The starting design is a 119-residue nanobody that lies across the strands of its target, making contact through its framework as well as all three CDRs. The target is an immunoglobulin V-set domain-containing protein from Osteoglossocephalai, possibly just one domain of it. All structures and binding outcomes here are computed, not measured.

Target: MVMLQAWYTPSLDISKNVVIWTFGTNKSTPVINFSSGKVGYGQNVFAKRVGFTAEMPSANLSIYINNTQESDSGRYACLVVVPGGEFISGQLSLNVKVPPSPPSAP

Starting nanobody: QVQLVESGGGLVQAGGSLRLSCTASGRTSGISLMAWFRQAPGKEREFLATVLLSDGASYYMDSVKGRFTISRDKGKNTVYLQMDSLKPEDTAVYYCTALRHGDELINYWGQGTQVTVSS

Numbering is sequential along each chain, with no antibody scheme. In CDR2, Y59 lies against target V18, I20, N33 and S35, and L52 against target P30. Framework F37 and F47 meet at target V81, while CDR3 reaches target A77, L79, F87 and Q91. This is the initial working design.

The first variant combines S to L at position 32, L to D at 52 and L to Y at 105. Binder S32 grazes target S28, L52 rests on target P30, and L105 covers target A77 and S89 through Q91. The variant is predicted to underperform the working design and is dropped. It has no reliable pose. A charge beside the nonpolar proline ring could be costly, but the edits cannot be separated.

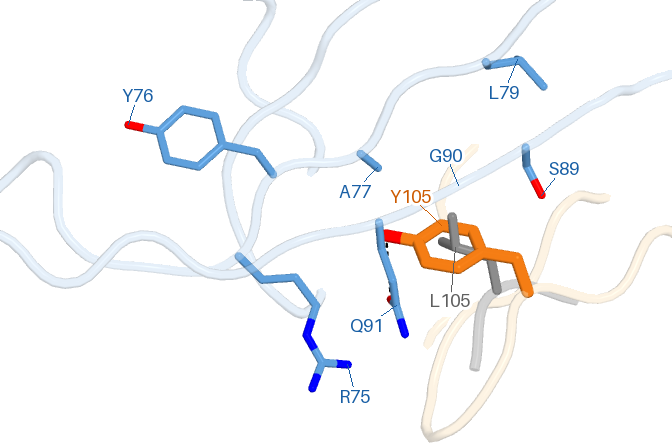
L to Y at position 105 near target A77, S89 and Q91, with the old side chain gray, the new one orange and target residues blue. These views use one predicted model apiece and draw its polar contacts as dashes; a bond that most other predictions lack is treated as absent in the text.

Next come S to N at position 32, beside target S28, and L to T at 52, against target P30. Together they reduce predicted binding, so the working design stays. The model cannot place this variant confidently. Threonine offers the proline less hydrocarbon than leucine does, which is one possible cause.

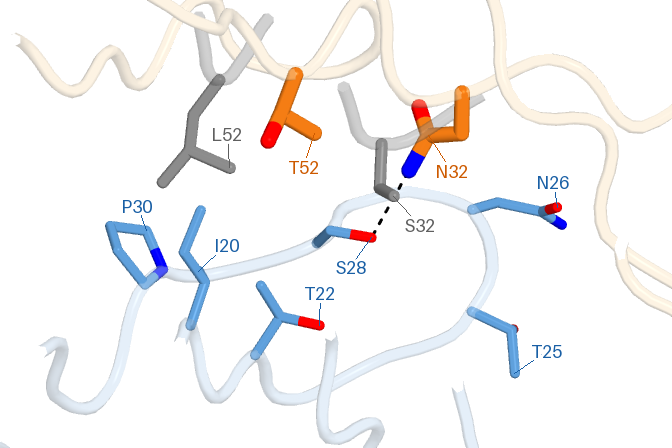
S to N at position 32 and L to T at 52, with target T25, S28 and P30.

Another variant makes S to D at position 54 and D to A at 55. Binder S54 hydrogen-bonds to the backbone of target S28, and D55 only brushes target P30. Judged against the working design, the pair confers improved predicted binding, and both edits are kept. D54 now lies against target K27, A55 settles on target P30, and L52 also reaches target T22, although CDR3 loses some hydrogen bonds. Shifting the acid toward a lysine and giving the proline a methyl group plausibly suits both spots.

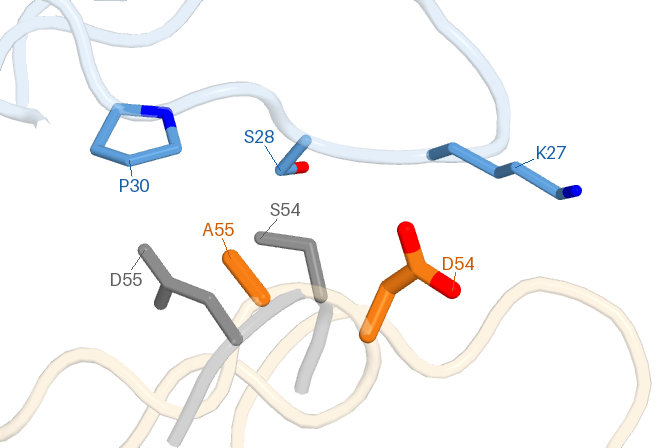
S to D at position 54 and D to A at 55, with target K27, S28 and P30.

L to V at position 52 shortens the side chain that now touches target T22 and P30. After this edit, the binder is expected to lose affinity, so leucine stays. No dependable pose emerges. Since valine is also hydrophobic, reach or shape probably matters here.

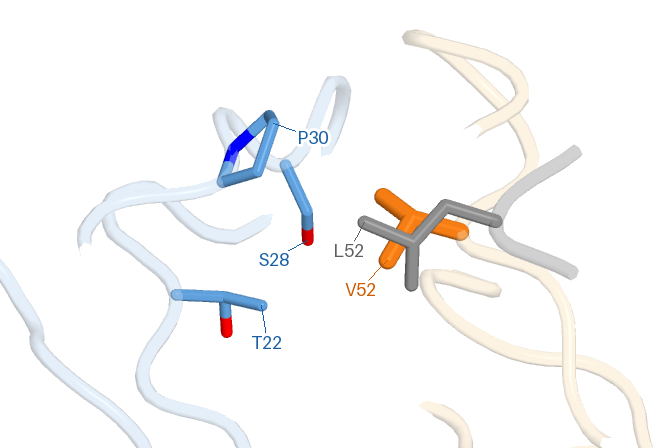
L to V at position 52, with target T22, S28 and P30.

The next pair is A to L at position 55, which sits on target P30, and Y to F at 59, which lies against target I20, N33 and S35. This variant is predicted to fall far short of the working design and is discarded. Its placement is uncertain. Leucine may crowd the proline, or the tyrosine hydroxyl may be needed near those polar residues.

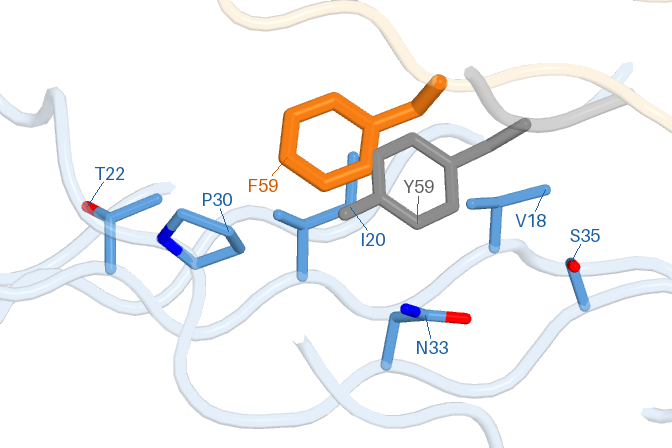
Y to F at position 59, with target I20, N33 and S35.

L to P at position 52 replaces the leucine against target T22 and P30. It sharply reduces predicted binding and is not kept. There is no trustworthy pose to inspect, but proline shortens the side chain and removes a backbone NH, so it may distort CDR2 too.

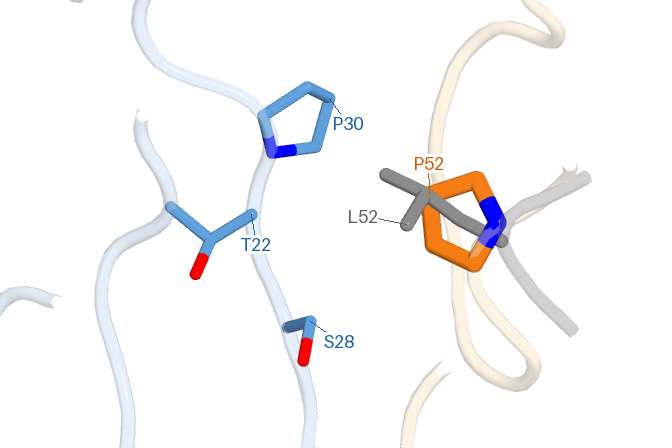
L to P at position 52, with target T22, S28 and P30.

S to N at position 32 is now tried alone, where the serine skims target S28. Compared with the working design, it gives better predicted binding and is carried forward. N32 lightly touches target T25 and S28. In CDR3, G102 makes a backbone hydrogen bond to target Q91, and D103 forms a salt bridge with target R75. The longer amide may suit this polar loop, though its slight contacts hardly explain the gain. The result also points to the threonine as the likelier problem in the earlier pairing.

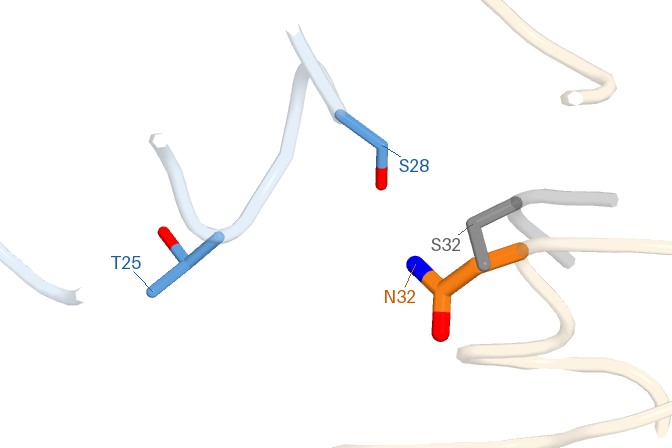
S to N at position 32, with target T25 and S28.

A broader variant makes L to W at position 33, Y to G at 59, G to S at 102 and E to S at 104. Binder L33 grazes target L79, and Y59 covers target I20 and N33. The G102 backbone bonds to target Q91, which E104 just touches. With these edits, the binder is expected to lose a great deal of affinity, and none is kept. The pose is unresolved. Removing the tyrosine ring is a plausible cause, as is crowding by tryptophan.

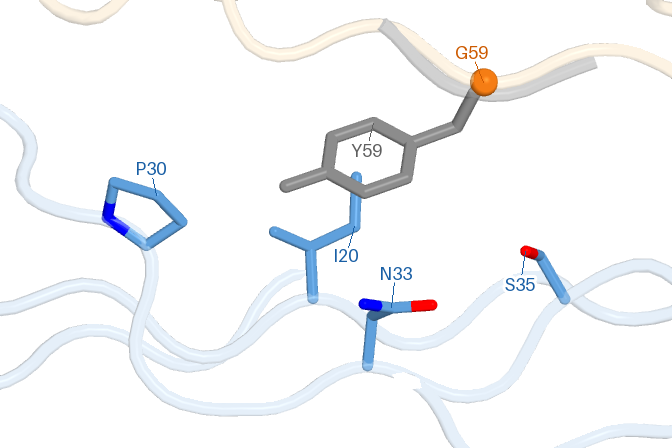
Y to G at position 59, with the variant laid onto the earlier design's pose near target I20, N33 and S35.

Next are N to S at position 32, L to M at 52 and N to M at 107. The old residues touch target T25 and S28, T22 and P30, and F87, respectively. This variant is predicted to bind less well than the working design and is set aside. M52 spreads over target T22 and S28 through P30, and M107 still meets target F87. However, S32 loses target T25, binder F37 shifts off target F87, and the salt bridge disappears. Undoing the helpful asparagine could account for the decline, so neither methionine can be judged.

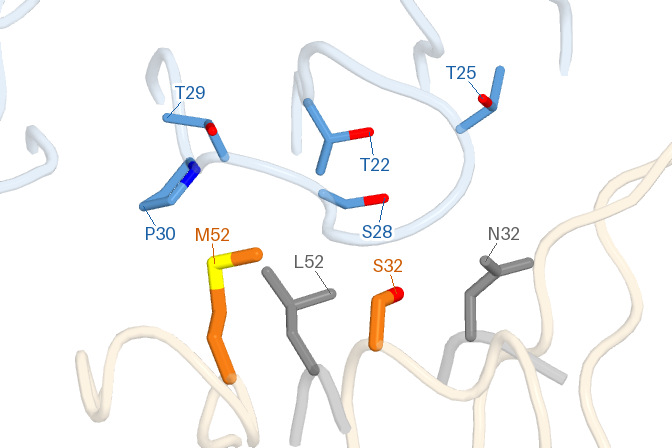
L to M at position 52 and N to S at 32, with target T22, T25, S28 and P30.

Another variant combines L to I at position 52, D to N at 103 and L to R at 105. Binder L52 touches target T22 and P30, D103 pairs with target R75, and L105 rests on target F87 and S89. The edits lower predicted binding and are dropped. I52 contacts target S28 instead, N103 makes a backbone hydrogen bond to target S89, and R105 forms a salt bridge with target E86. The new polar contacts may not repay the lost packing.

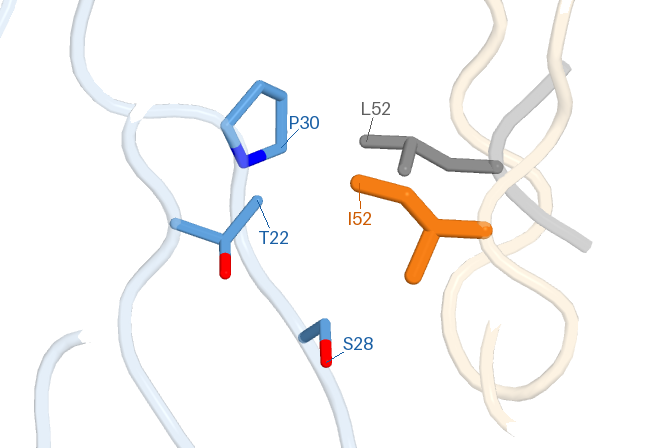
L to I at position 52, with target T22, S28 and P30.

Within CDR3, the next edits are H to L at position 101, D to R at 103 and I to V at 106. Binder H101 brushes target A77 and Q91, D103 pairs with target R75, and I106 has no lasting contact. Relative to the working design, the set confers stronger predicted binding, and all of it is kept. L101 makes a backbone hydrogen bond to target Q91, R103 only grazes that residue, and V106 stays out of contact. The loop may simply sit better, and the salt bridge is evidently dispensable.

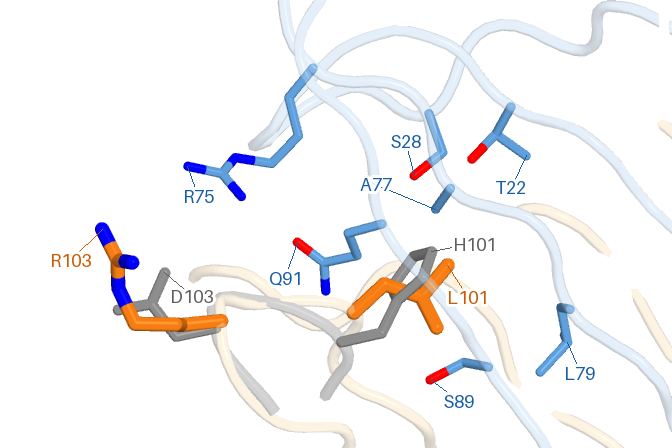
H to L at position 101 and D to R at 103, with target R75, A77, L79 and Q91.

Then come N to S at position 32, D to S at 54 and L to D at 101. Binder N32 now hydrogen-bonds to target S28, D54 lies against target K27, and the L101 backbone bonds to target Q91. After these edits, computed affinity falls, so the working design stands. S32 touches target K27, S54 touches target S28, and D101 forms salt bridges with target K27 and R75. Meanwhile, binder L99 and L105 leave target F87, and G102 loses its bond to target Q91. The charges may pull CDR3 out of place, though the reversions could also contribute.

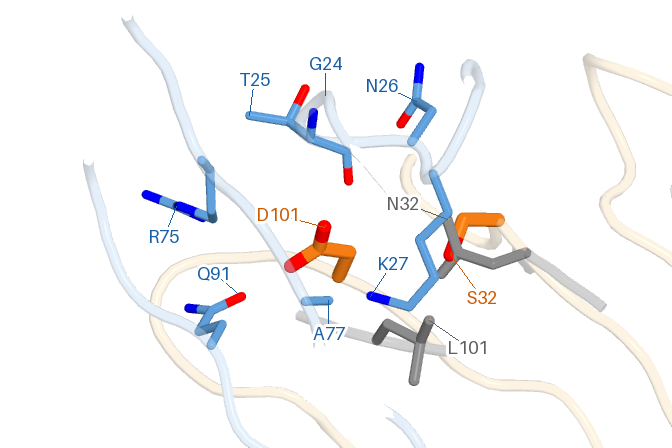
L to D at position 101 and N to S at 32, with target T25, K27, R75 and Q91.

The following variant makes A to S at position 55, L to F at 101, R to D at 103 and N to Q at 107. Binder A55 rests on target P30, L101 bonds to target Q91, R103 skims it, and N107 lies on target F87. The variant is predicted to trail the working design and is not adopted. S55 hardly reaches the proline, F101 lies against target S28 and L79, and D103 takes up a backbone bond to target Q91. Q107 keeps its contact with target F87, but L105 loses its own. Looser packing on the proline and phenylalanine is a possible explanation.

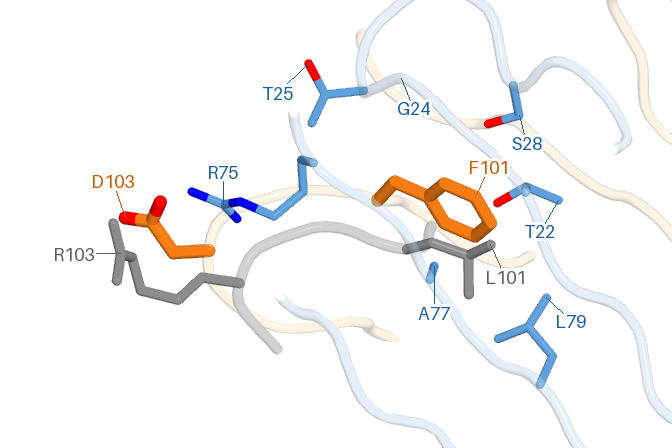
L to F at position 101 and R to D at 103, with target S28, R75, A77 and L79.

Another set is T to A at position 50, G to F at 102, E to P at 104 and L to P at 105. Binder T50 grazes target I20, the G102 backbone bonds to target Q91, E104 has no regular partner, and L105 covers target F87 and S89. These edits boost predicted binding and join the working design. F102 lies against target T25, R75, A77 and Q91, and A50 meets target F87. P104 makes no steady contact, and P105 only brushes target S89 and Q91. Binder L101 gains target A77, while F37 and W109 gain target E86. The ring probably buries additional surface and the prolines may stiffen the loop, but no edit is tested alone.

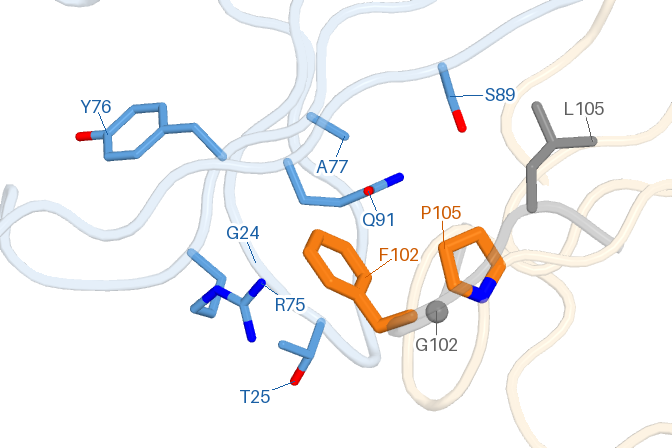
G to F at position 102 and L to P at 105, with target T25, R75, A77, S89 and Q91.

S to T at position 58 changes a CDR2 residue with no persistent target contact. Judged against the working design, it leaves predicted binding about the same, and serine stays. Threonine finds no partner either, which likely explains the result.

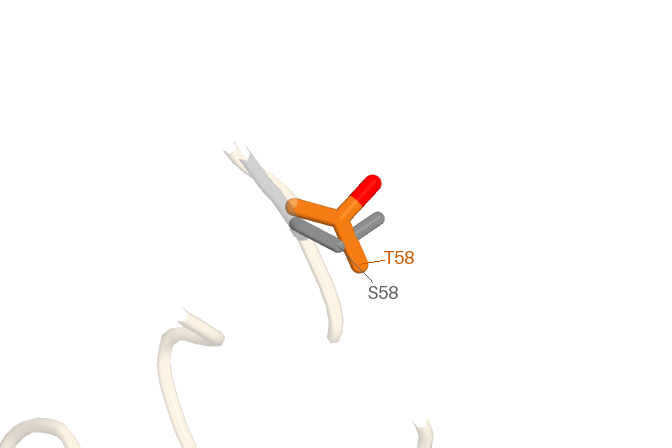
S to T at position 58, with no target residue close enough to draw.

L to F at position 33 and L to N at 99 replace leucines that both rest on target F87. After these edits, the binder is expected to have lower affinity, so both leucines stay. F33 contacts target I20, L79 and V81 instead, while N99 remains on target F87. Binder F47 gains contact with target P83, but L101 loses its bond to target Q91, and F37 and W109 leave target E86. The larger ring may shift the binder, or the amide may suit the aromatic surface poorly.

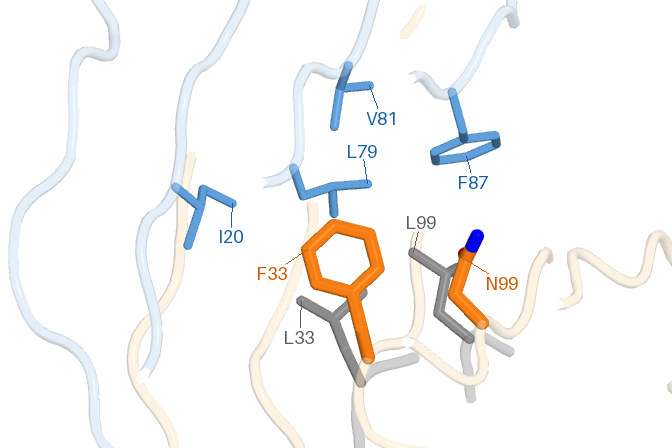
L to F at position 33 and L to N at 99, with target I20, L79, V81 and F87.

The best design overall carries A50, N32, D54, A55, L101, F102, R103, P104, P105 and V106. It is predicted to bind far better than the starting nanobody, with a confidently modelled interface.

Final nanobody: QVQLVESGGGLVQAGGSLRLSCTASGRTSGINLMAWFRQAPGKEREFLAAVLLDAGASYYMDSVKGRFTISRDKGKNTVYLQMDSLKPEDTAVYYCTALRLFRPPVNYWGQGTQVTVSS

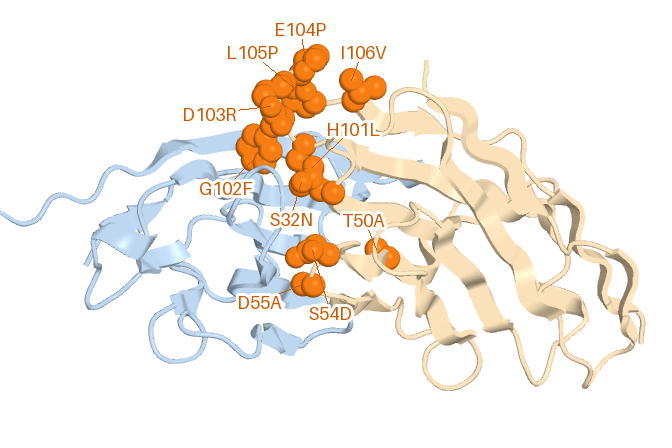
The whole final complex, with the target pale blue, the binder pale orange and side chains that differ from the start as orange spheres.

The predictions favor nonpolar cover for target F87, supplied by binder L33, F37, F47, A50 and L99, beside a backbone hydrogen bond from binder R45 to target G85. In CDR2, they favor leucine at 52 against target T22 and P30, a small nonpolar residue at 55, and tyrosine at 59 over target I20 and N33. The target's polar loop from T25 to S28 suits an amide at binder position 32 and probably an acid at 54. In CDR3, the favored arrangement puts leucine at 101 against target A77 and L79, with its backbone bonded to target Q91, and an aromatic ring at 102 beside target R75.

The clearest things to avoid are valine and proline at binder position 52, where no replacement appears in an improved variant. The predictions also disfavor larger rings at 33, losing the tyrosine at 59, and gaining salt bridges at the expense of packing on target F87, though those lessons come only from combined edits.